The target is a STAS domain-containing protein from unclassified Candidatus Tectomicrobia.

Target sequence: MTCRWPEAGVTAPQPETLVEEAAFSLLREGTRFTLSGDVDAGAAARVLQALEEKAGGGEAAELLLDEAEIIGGPAAARMVDAVRLLLDRFARLRLVRAPQALAHTLYRVGMLQPGSRLELIAPREEEGRAS

Starting minibinder sequence: QNFGIDIDNFTEKEYVKLMKLLKEEPSKAVIKFVKKVVKELAKKSKSKDLKKLAKKAIKYFDKVLKKKKEPSFDEIDNVMFKFNQVFMLFLQSQ

The two are predicted to dock like this:
Amino acid sequence: MTCRWPEAGVTAPQPETLVEEAAFSLLREGTRFTLSGDVDAGAAARVLQALEEKAGGGEAAELLLDEAEIIGGPAAARMVDAVRLLLDRFARLRLVRAPQALAHTLYRVGMLQPGSRLELIAPREEEGRAS
Amino acid sequence: QNFGIDIDNFTEKEYVKLMKLLKEEPSKAVIKFVKKVVKELAKKSKSKDLKKLAKKAIKYFDKVLKKKKEPSFDEIDNVMFKFNQVFMLFLQSQ
Repeated sequence: MTCRWPEAGVTAPQPETLVEEAAFSLLREGTRFTLSGDVDAGAAARVLQALEEKAGGGEAAELLLDEAEIIGGPAAARMVDAVRLLLDRFARLRLVRAPQALAHTLYRVGMLQPGSRLELIAPREEEGRAS
Repeated sequence: QNFGIDIDNFTEKEYVKLMKLLKEEPSKAVIKFVKKVVKELAKKSKSKDLKKLAKKAIKYFDKVLKKKKEPSFDEIDNVMFKFNQVFMLFLQSQ
């Protein structure tokens, strides 16, 4: 668009910061949520709290996880709670680039079955483990 | 050997039955059948992502099948999880 000085609101929407900390952040753009950084159990609890307060609701949401490192079993368990909250608020949820540890935890708790409103999109490949 | 499961018309009902068999009566024969099912799903799909995922799953199944010992509980759990990932992607790509 090369028009003159436009009315406000015709520009691209700006992402909203739901959590911003030194180690991690949670951003929202409409119904797309982006989690980035190192997410331990405390960070995951704050993610859950922020989503409880601010996620809204609707037909479909995405949670982008490509830049997130979920650190430890307790963090993964709390991220399952965040996923459940999003499924309470949205009819469908896509997790984009989810780490395998989270995907496996979601499978074990029965959230990845035919008919599920939860969809994994291009989950991240498992990396080698330190012995 | 098909364990009473229709591979040519593999739907959610067949998936549930096969997953139950893996959980309750695991064996290398069942894993070989899971491998066969994953190959058929990949063959029928136009999705590059599914074909890639299926190849990785089959590589893991072959690793388990090559061992002389019967599969461990953890190995069966991993087979079930990888099969779940393939089948869920197959449903999404239809």

The structures and outcomes described here are computed predictions, and none has been verified by measurement.

Trial 1 makes the binder edits Y15F/K56N, and next to the starting design, the variant is predicted to bind worse. In helix 1, F15 rests against target P114 just as the tyrosine does. In helix 3, K56 forms a salt bridge with target E125, which the shorter, neutral asparagine hardly reaches. Losing a polar contact with nothing in its place is the likelier cost. The starting design stays.

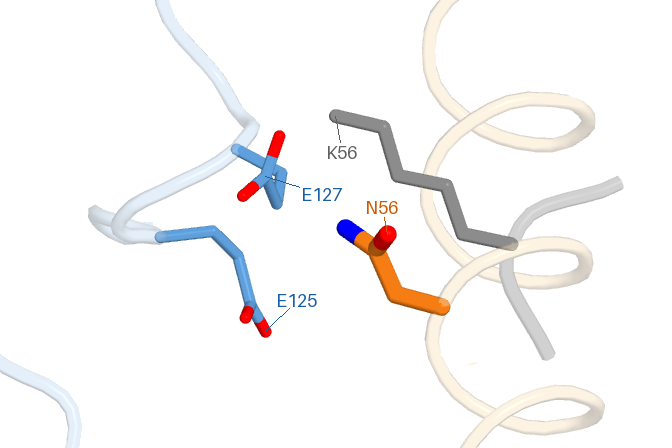
K56N beside target E125 and E127, with the old side chain in gray, the new one in orange and the target's residues in blue. Dashes in these pictures mark polar contacts in a single prediction; the text goes by what most predictions agree on, which may be fewer bonds.

Trial 2 is Y15F/I58V/Q85M, which, if tested, is expected to come out ahead of the starting design. F15 keeps its contact with target P114, and position 58 has no lasting target contact before or after. In helix 4, Q85 only grazes the target, whereas methionine settles against target A103, L120 and P123. A flexible, nonpolar side chain suits that patch and plausibly explains the gain, though it is not tested alone. All three edits are carried forward.

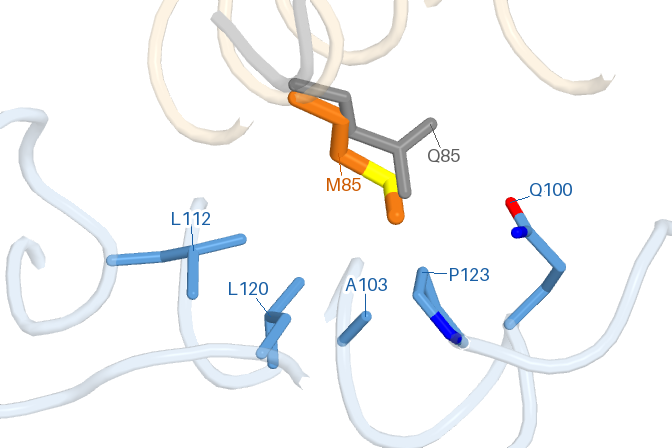
Q85M among target Q100, A103, L112, L120 and P123.

For the binder carrying F81A/N84T, in trial 3, predicted association is strongly disfavored relative to the best design so far. The F81 ring in helix 4 covers target A103, H104, Y107 and L112, while alanine reaches only H104 and Y107. T84 stays against target Y107 but lacks the asparagine's hydrogen bond to the target L112 backbone and its contact with P114. Either edit could account for the drop.

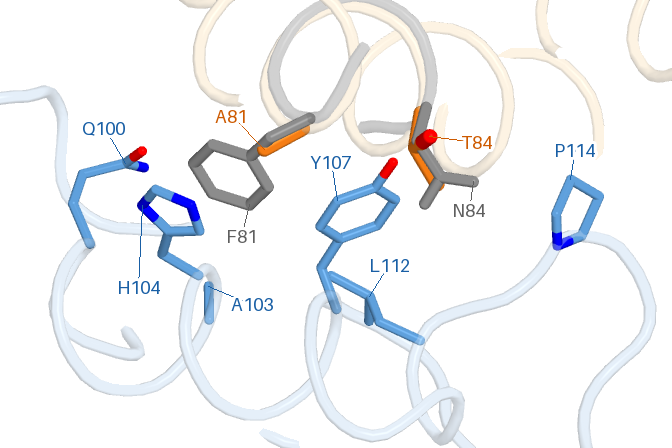
F81A/N84T with target A103, H104, Y107, L112 and P114.

In trial 4, N78Q/Q92R within the binder's helix 4 is predicted to strongly disfavor binding. Position 78 only brushes target H104 either way. R92 gains a salt bridge with target E119 and a hydrogen bond to the S116 backbone, but gives up the glutamine's bond to the target L120 backbone. That bond to a strand may be worth more than the new charge pair.

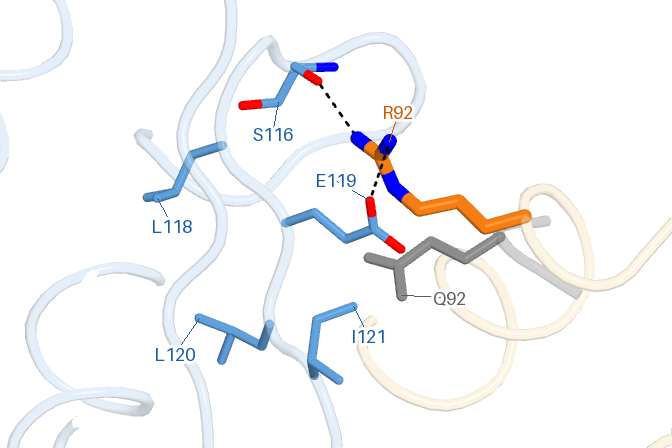
Q92R with target S116, E119 and L120.

Next to the best design so far, the D49T/F81L/N84M variant of trial 5 is predicted to bind far worse. The edits replace D49, which lies against target A122, along with the F81 ring and the N84 amide that bonds to target L112. The variant cannot be placed reliably on the target, so its contacts are unknown.

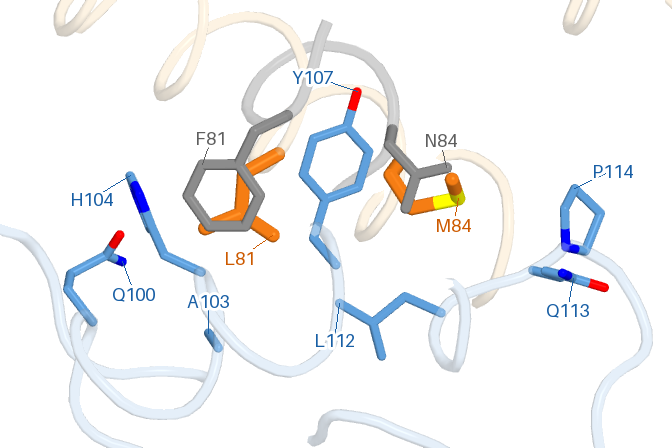
F81L/N84M with target H104, Y107, L112 and P114.

If D49Y/D77E/N78D, trial 6, is tested, it is expected to fall far behind the best design so far. Y49 adds contact with target P123, including a backbone hydrogen bond, and position 78 remains marginal. In helix 4, D77 engages both target H104 and R108; the longer glutamate keeps the hydrogen bond to H104 but loses the salt bridge to R108. Reach may therefore matter as well as charge, although binder Q92 also loses its bond to target L120.

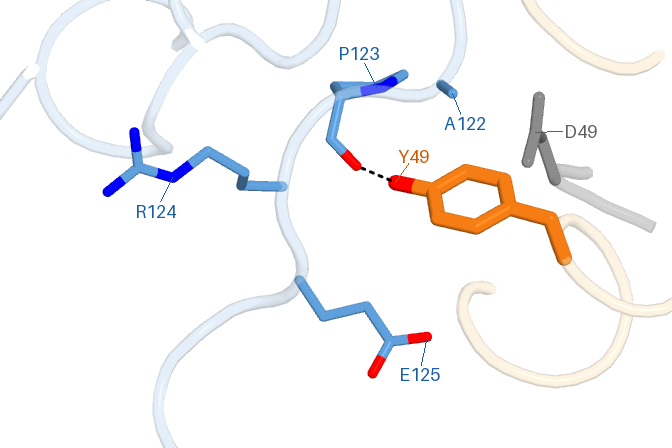
D49Y along target A122, P123, R124 and E125.

For the binder carrying K56M/N84F/Q92V, in trial 7, modelled association is much less favorable than for the best design so far. Position 56, by now only skimming target E125 and E126, changes little. F84 lies against target Y107 and L112, and V92 scarcely reaches target L120. Neither side chain can form the backbone hydrogen bond of the amide it replaces, which suggests that nonpolar contact is a poor substitute at these sites.

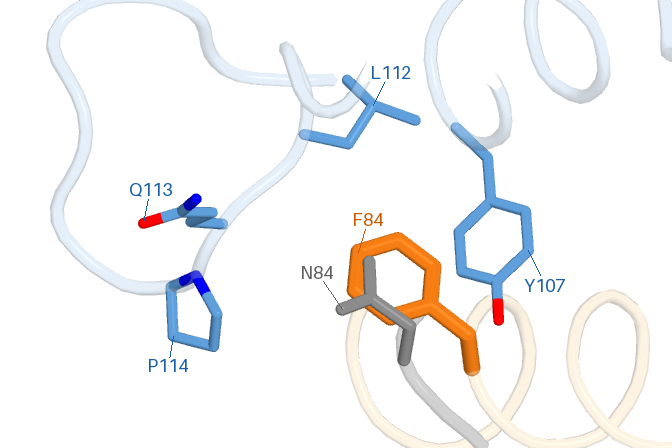
N84F with target Y107, L112, Q113 and P114.

In trial 8, D77V/K82Y within the binding region is predicted to weaken binding greatly. The edits remove the charges behind binder D77's salt bridge with target R108 and binder K82's with target E126. Lost charge pairing is a reasonable guess at the cause, but there is no trustworthy arrangement of the complex to check it against.

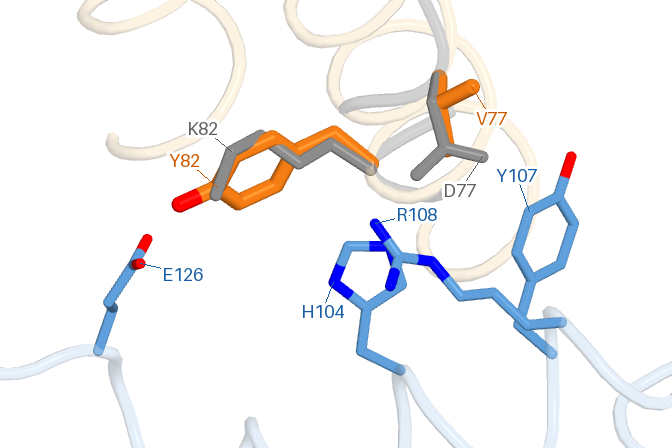
D77V/K82Y, with the variant laid onto the earlier design's pose, near target H104, Y107, R108 and E126.

Next to the best design so far, the E12L/V16K/K56D variant of trial 9 is predicted to bind better. Position 12 stays at the fringe of target P114, and position 16 makes no steady contact. Where K56 has only a glancing contact, D56 forms a hydrogen bond to target Q100, and binder K82 gains one to the same residue. These bonds may outweigh the cost of putting an acid near target E126. All three edits are kept.

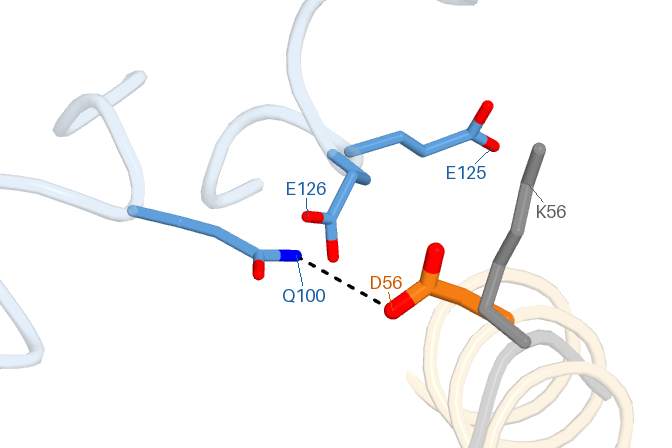
K56D with target Q100, E125 and E126.

Trial 10 is K52R/K69S, which, if tested, is expected to come out ahead of the best design so far. In helix 3, K52 hardly meets target E125, while arginine lies against it and hydrogen bonds to the target P123 backbone, despite the like charge of target R97 nearby. Binder L12, D56 and L89 also gain contacts with target P114, E125 and L120, respectively. Position 69 sits in a loop with no steady target contact, so the arginine is the likelier contributor. Both edits are carried forward.

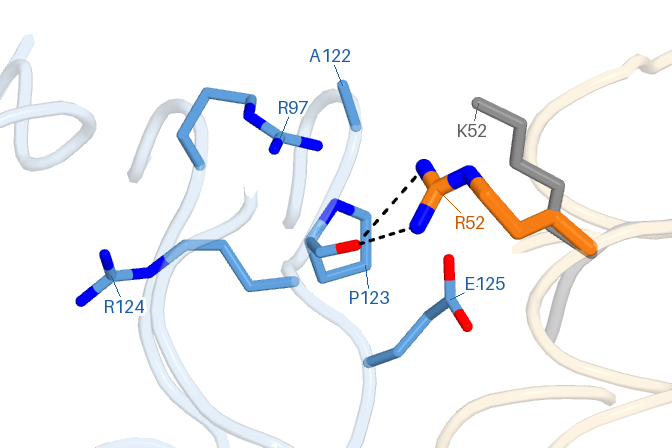
K52R with target R97, P123 and E125.

For the binder carrying L12F/D49M/L91R, in trial 11, computed association is strongly disfavored relative to the best design so far. F12 still meets target P114. M49 stays against target A122 but lacks the backbone hydrogen bond that D49 now makes there. R91 largely loses the leucine's contact with target P114, whose nonpolar ring offers a charge little. Binder R52 also loses its bond to target P123, so the cost may be spread over several sites.

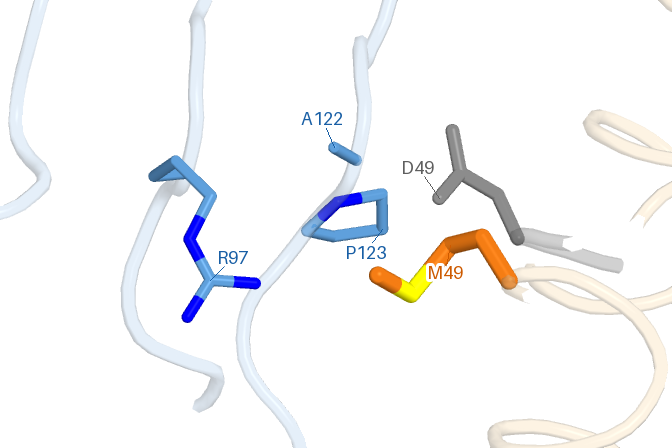
D49M with target R97, A122 and P123.

In trial 12, R52F/L53F/M85Q within the binding region is predicted to disfavor binding. F52 keeps contact with target E125 but cannot bond to the P123 backbone, and binder D56 loses its hydrogen bonds to target Q100 and the E126 backbone. F53 meets target P123 as the leucine does, while Q85 stays on target L120 and bonds to Q100. The thinner polar network along helix 3 is a plausible cause.

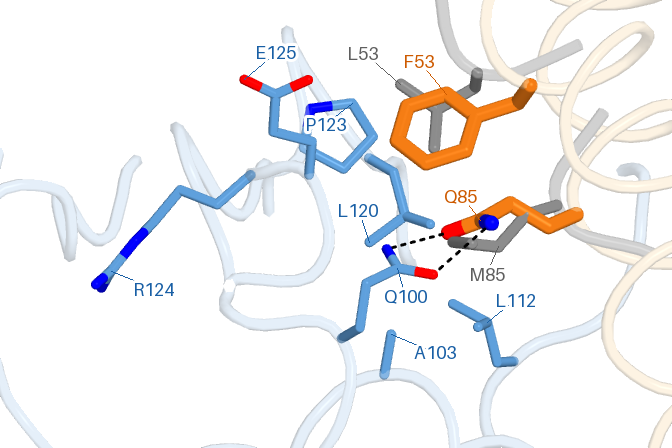
M85Q/L53F with target Q100, A103, L120 and P123.

Next to the best design so far, the F81L/M85A/F87Y variant of trial 13 is predicted to bind far worse. The edits shrink binder F81, which covers the target helix from Q100 to Y107, and binder M85, which meets target Q100 and L120. They also add a hydroxyl to the ring facing target P114. No dependable binding geometry emerges, so the loss of nonpolar bulk is only a possible explanation.

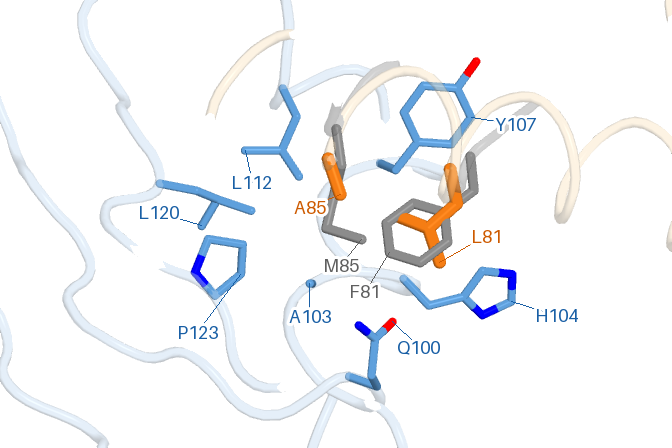
F81L/M85A with target Q100, A103, H104, Y107 and L120.

If D49N/D56Q/Y60F, trial 14, is tested, it is expected to trail the best design so far. N49 trades a backbone hydrogen bond at target A122 for one at P123, and F60 gives up only a faint contact with target E126. Q56 removes the like charge beside E126, but also loses all the aspartate's contacts with target Q100, E125 and E126. Those contacts seem to be worth more than relief from the repulsion.

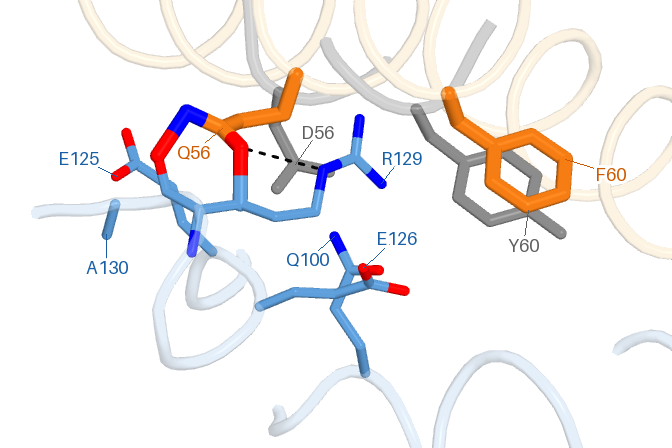
D56Q/Y60F with target Q100, E125, E126 and R129.

For the binder carrying K59L/F81M/F87E, in trial 15, predicted association is far less favorable than for the best design so far. L59 merely brushes target R129. M81 keeps target H104 and Y107 but loses the ring's contacts with Q100 and A103. E87 still meets target P114, though it sets a charge against a nonpolar ring, and binder L12 slips off that proline. Both helix 4 edits may contribute.

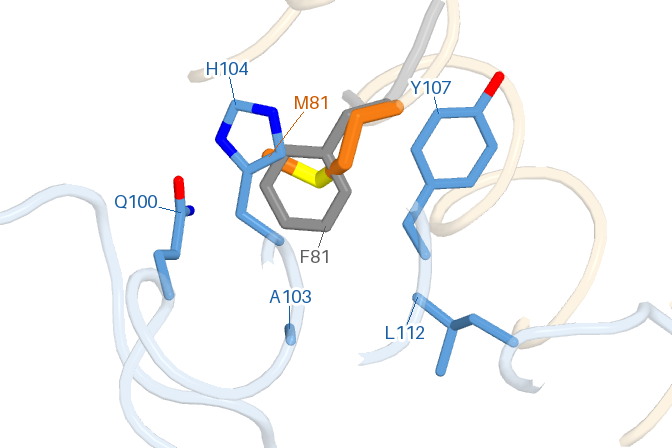
F81M with target Q100, A103, H104 and Y107.

In trial 16, F15L/D56K/F81D within the binding region is predicted to work strongly against binding. The edits take away a ring facing target P114, reverse the charge of the residue bonded to target Q100, and put a small acid where F81 covers the target helix. Burying that acid would probably be costly, but the modelled complex is too uncertain to show new contacts.

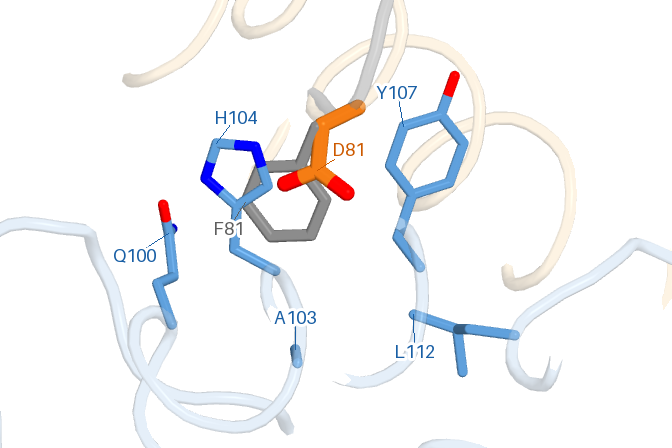
F81D, with the variant laid onto the earlier design's pose, near target Q100, A103, H104 and Y107.

Next to the best design so far, the R52W/D56T/F81Y variant of trial 17 is predicted to bind far worse. W52 hydrogen bonds to target E125 in place of the P123 backbone, and T56 has no steady target contact. Y81 keeps target A103, H104 and Y107 and bonds to Q100, so its own contacts do not explain the drop. Binder L12, M19 and L53 lose target P114, Y107 and P123, respectively, which suggests a wider shift in fit.

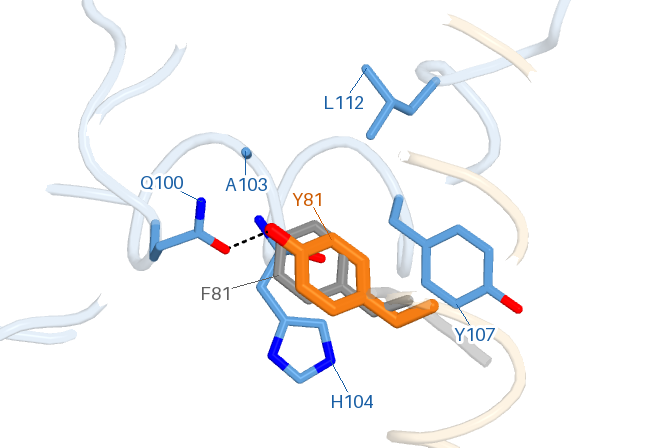
F81Y with target Q100, A103, H104 and Y107.

The best design overall comes from trial 10. It carries E12L/Y15F/V16K/K52R/K56D/I58V/K69S/Q85M, has a confidently modelled interface and is predicted to bind far better than the start.

Final sequence: QNFGIDIDNFTLKEFKKLMKLLKEEPSKAVIKFVKKVVKELAKKSKSKDLKRLAKDAVKYFDKVLKKKSEPSFDEIDNVMFKFNMVFMLFLQSQ

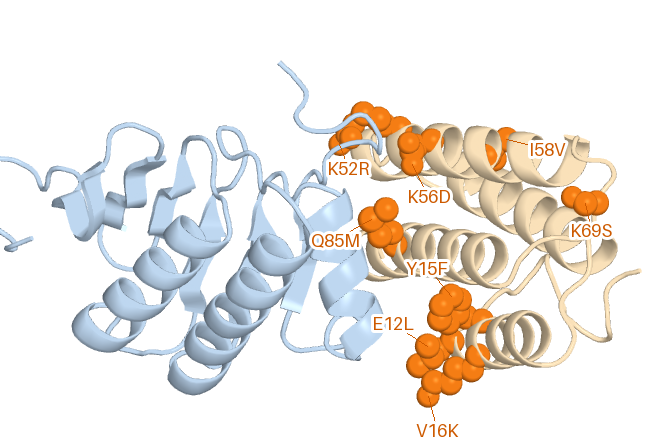
The whole final complex, with the target in pale blue, the binder in pale orange and the side chains that differ from the start as orange spheres.

The predictions favor a binder whose helix 4 supplies a nonpolar core: phenylalanine at 81 against target A103, H104 and Y107, with M85 and L89 against target L120. Binder F87, M88 and L91 surround target P114, helped by L12 and F15 from helix 1, while M19 meets target Y107. Around this core, they favor amides at binder 84 and 92 for the target L112 and L120 backbones, aspartate at 77 for target H104 and R108, and lysine at 82 for target Q100 and E126. On helix 3, they favor D49, R52 and D56, which hydrogen bond to the backbone of the target loop from A122 to E126, with D56 also reaching target Q100.

The predictions argue against replacing binder F81 or N84, since every variant that does so fares far worse. They also discourage charges at binder 87 and 91, a longer or nonpolar residue at 77, and giving up backbone hydrogen bonds for bulk or a salt bridge. Every trial combines edits, so each preference for a single position remains an inference.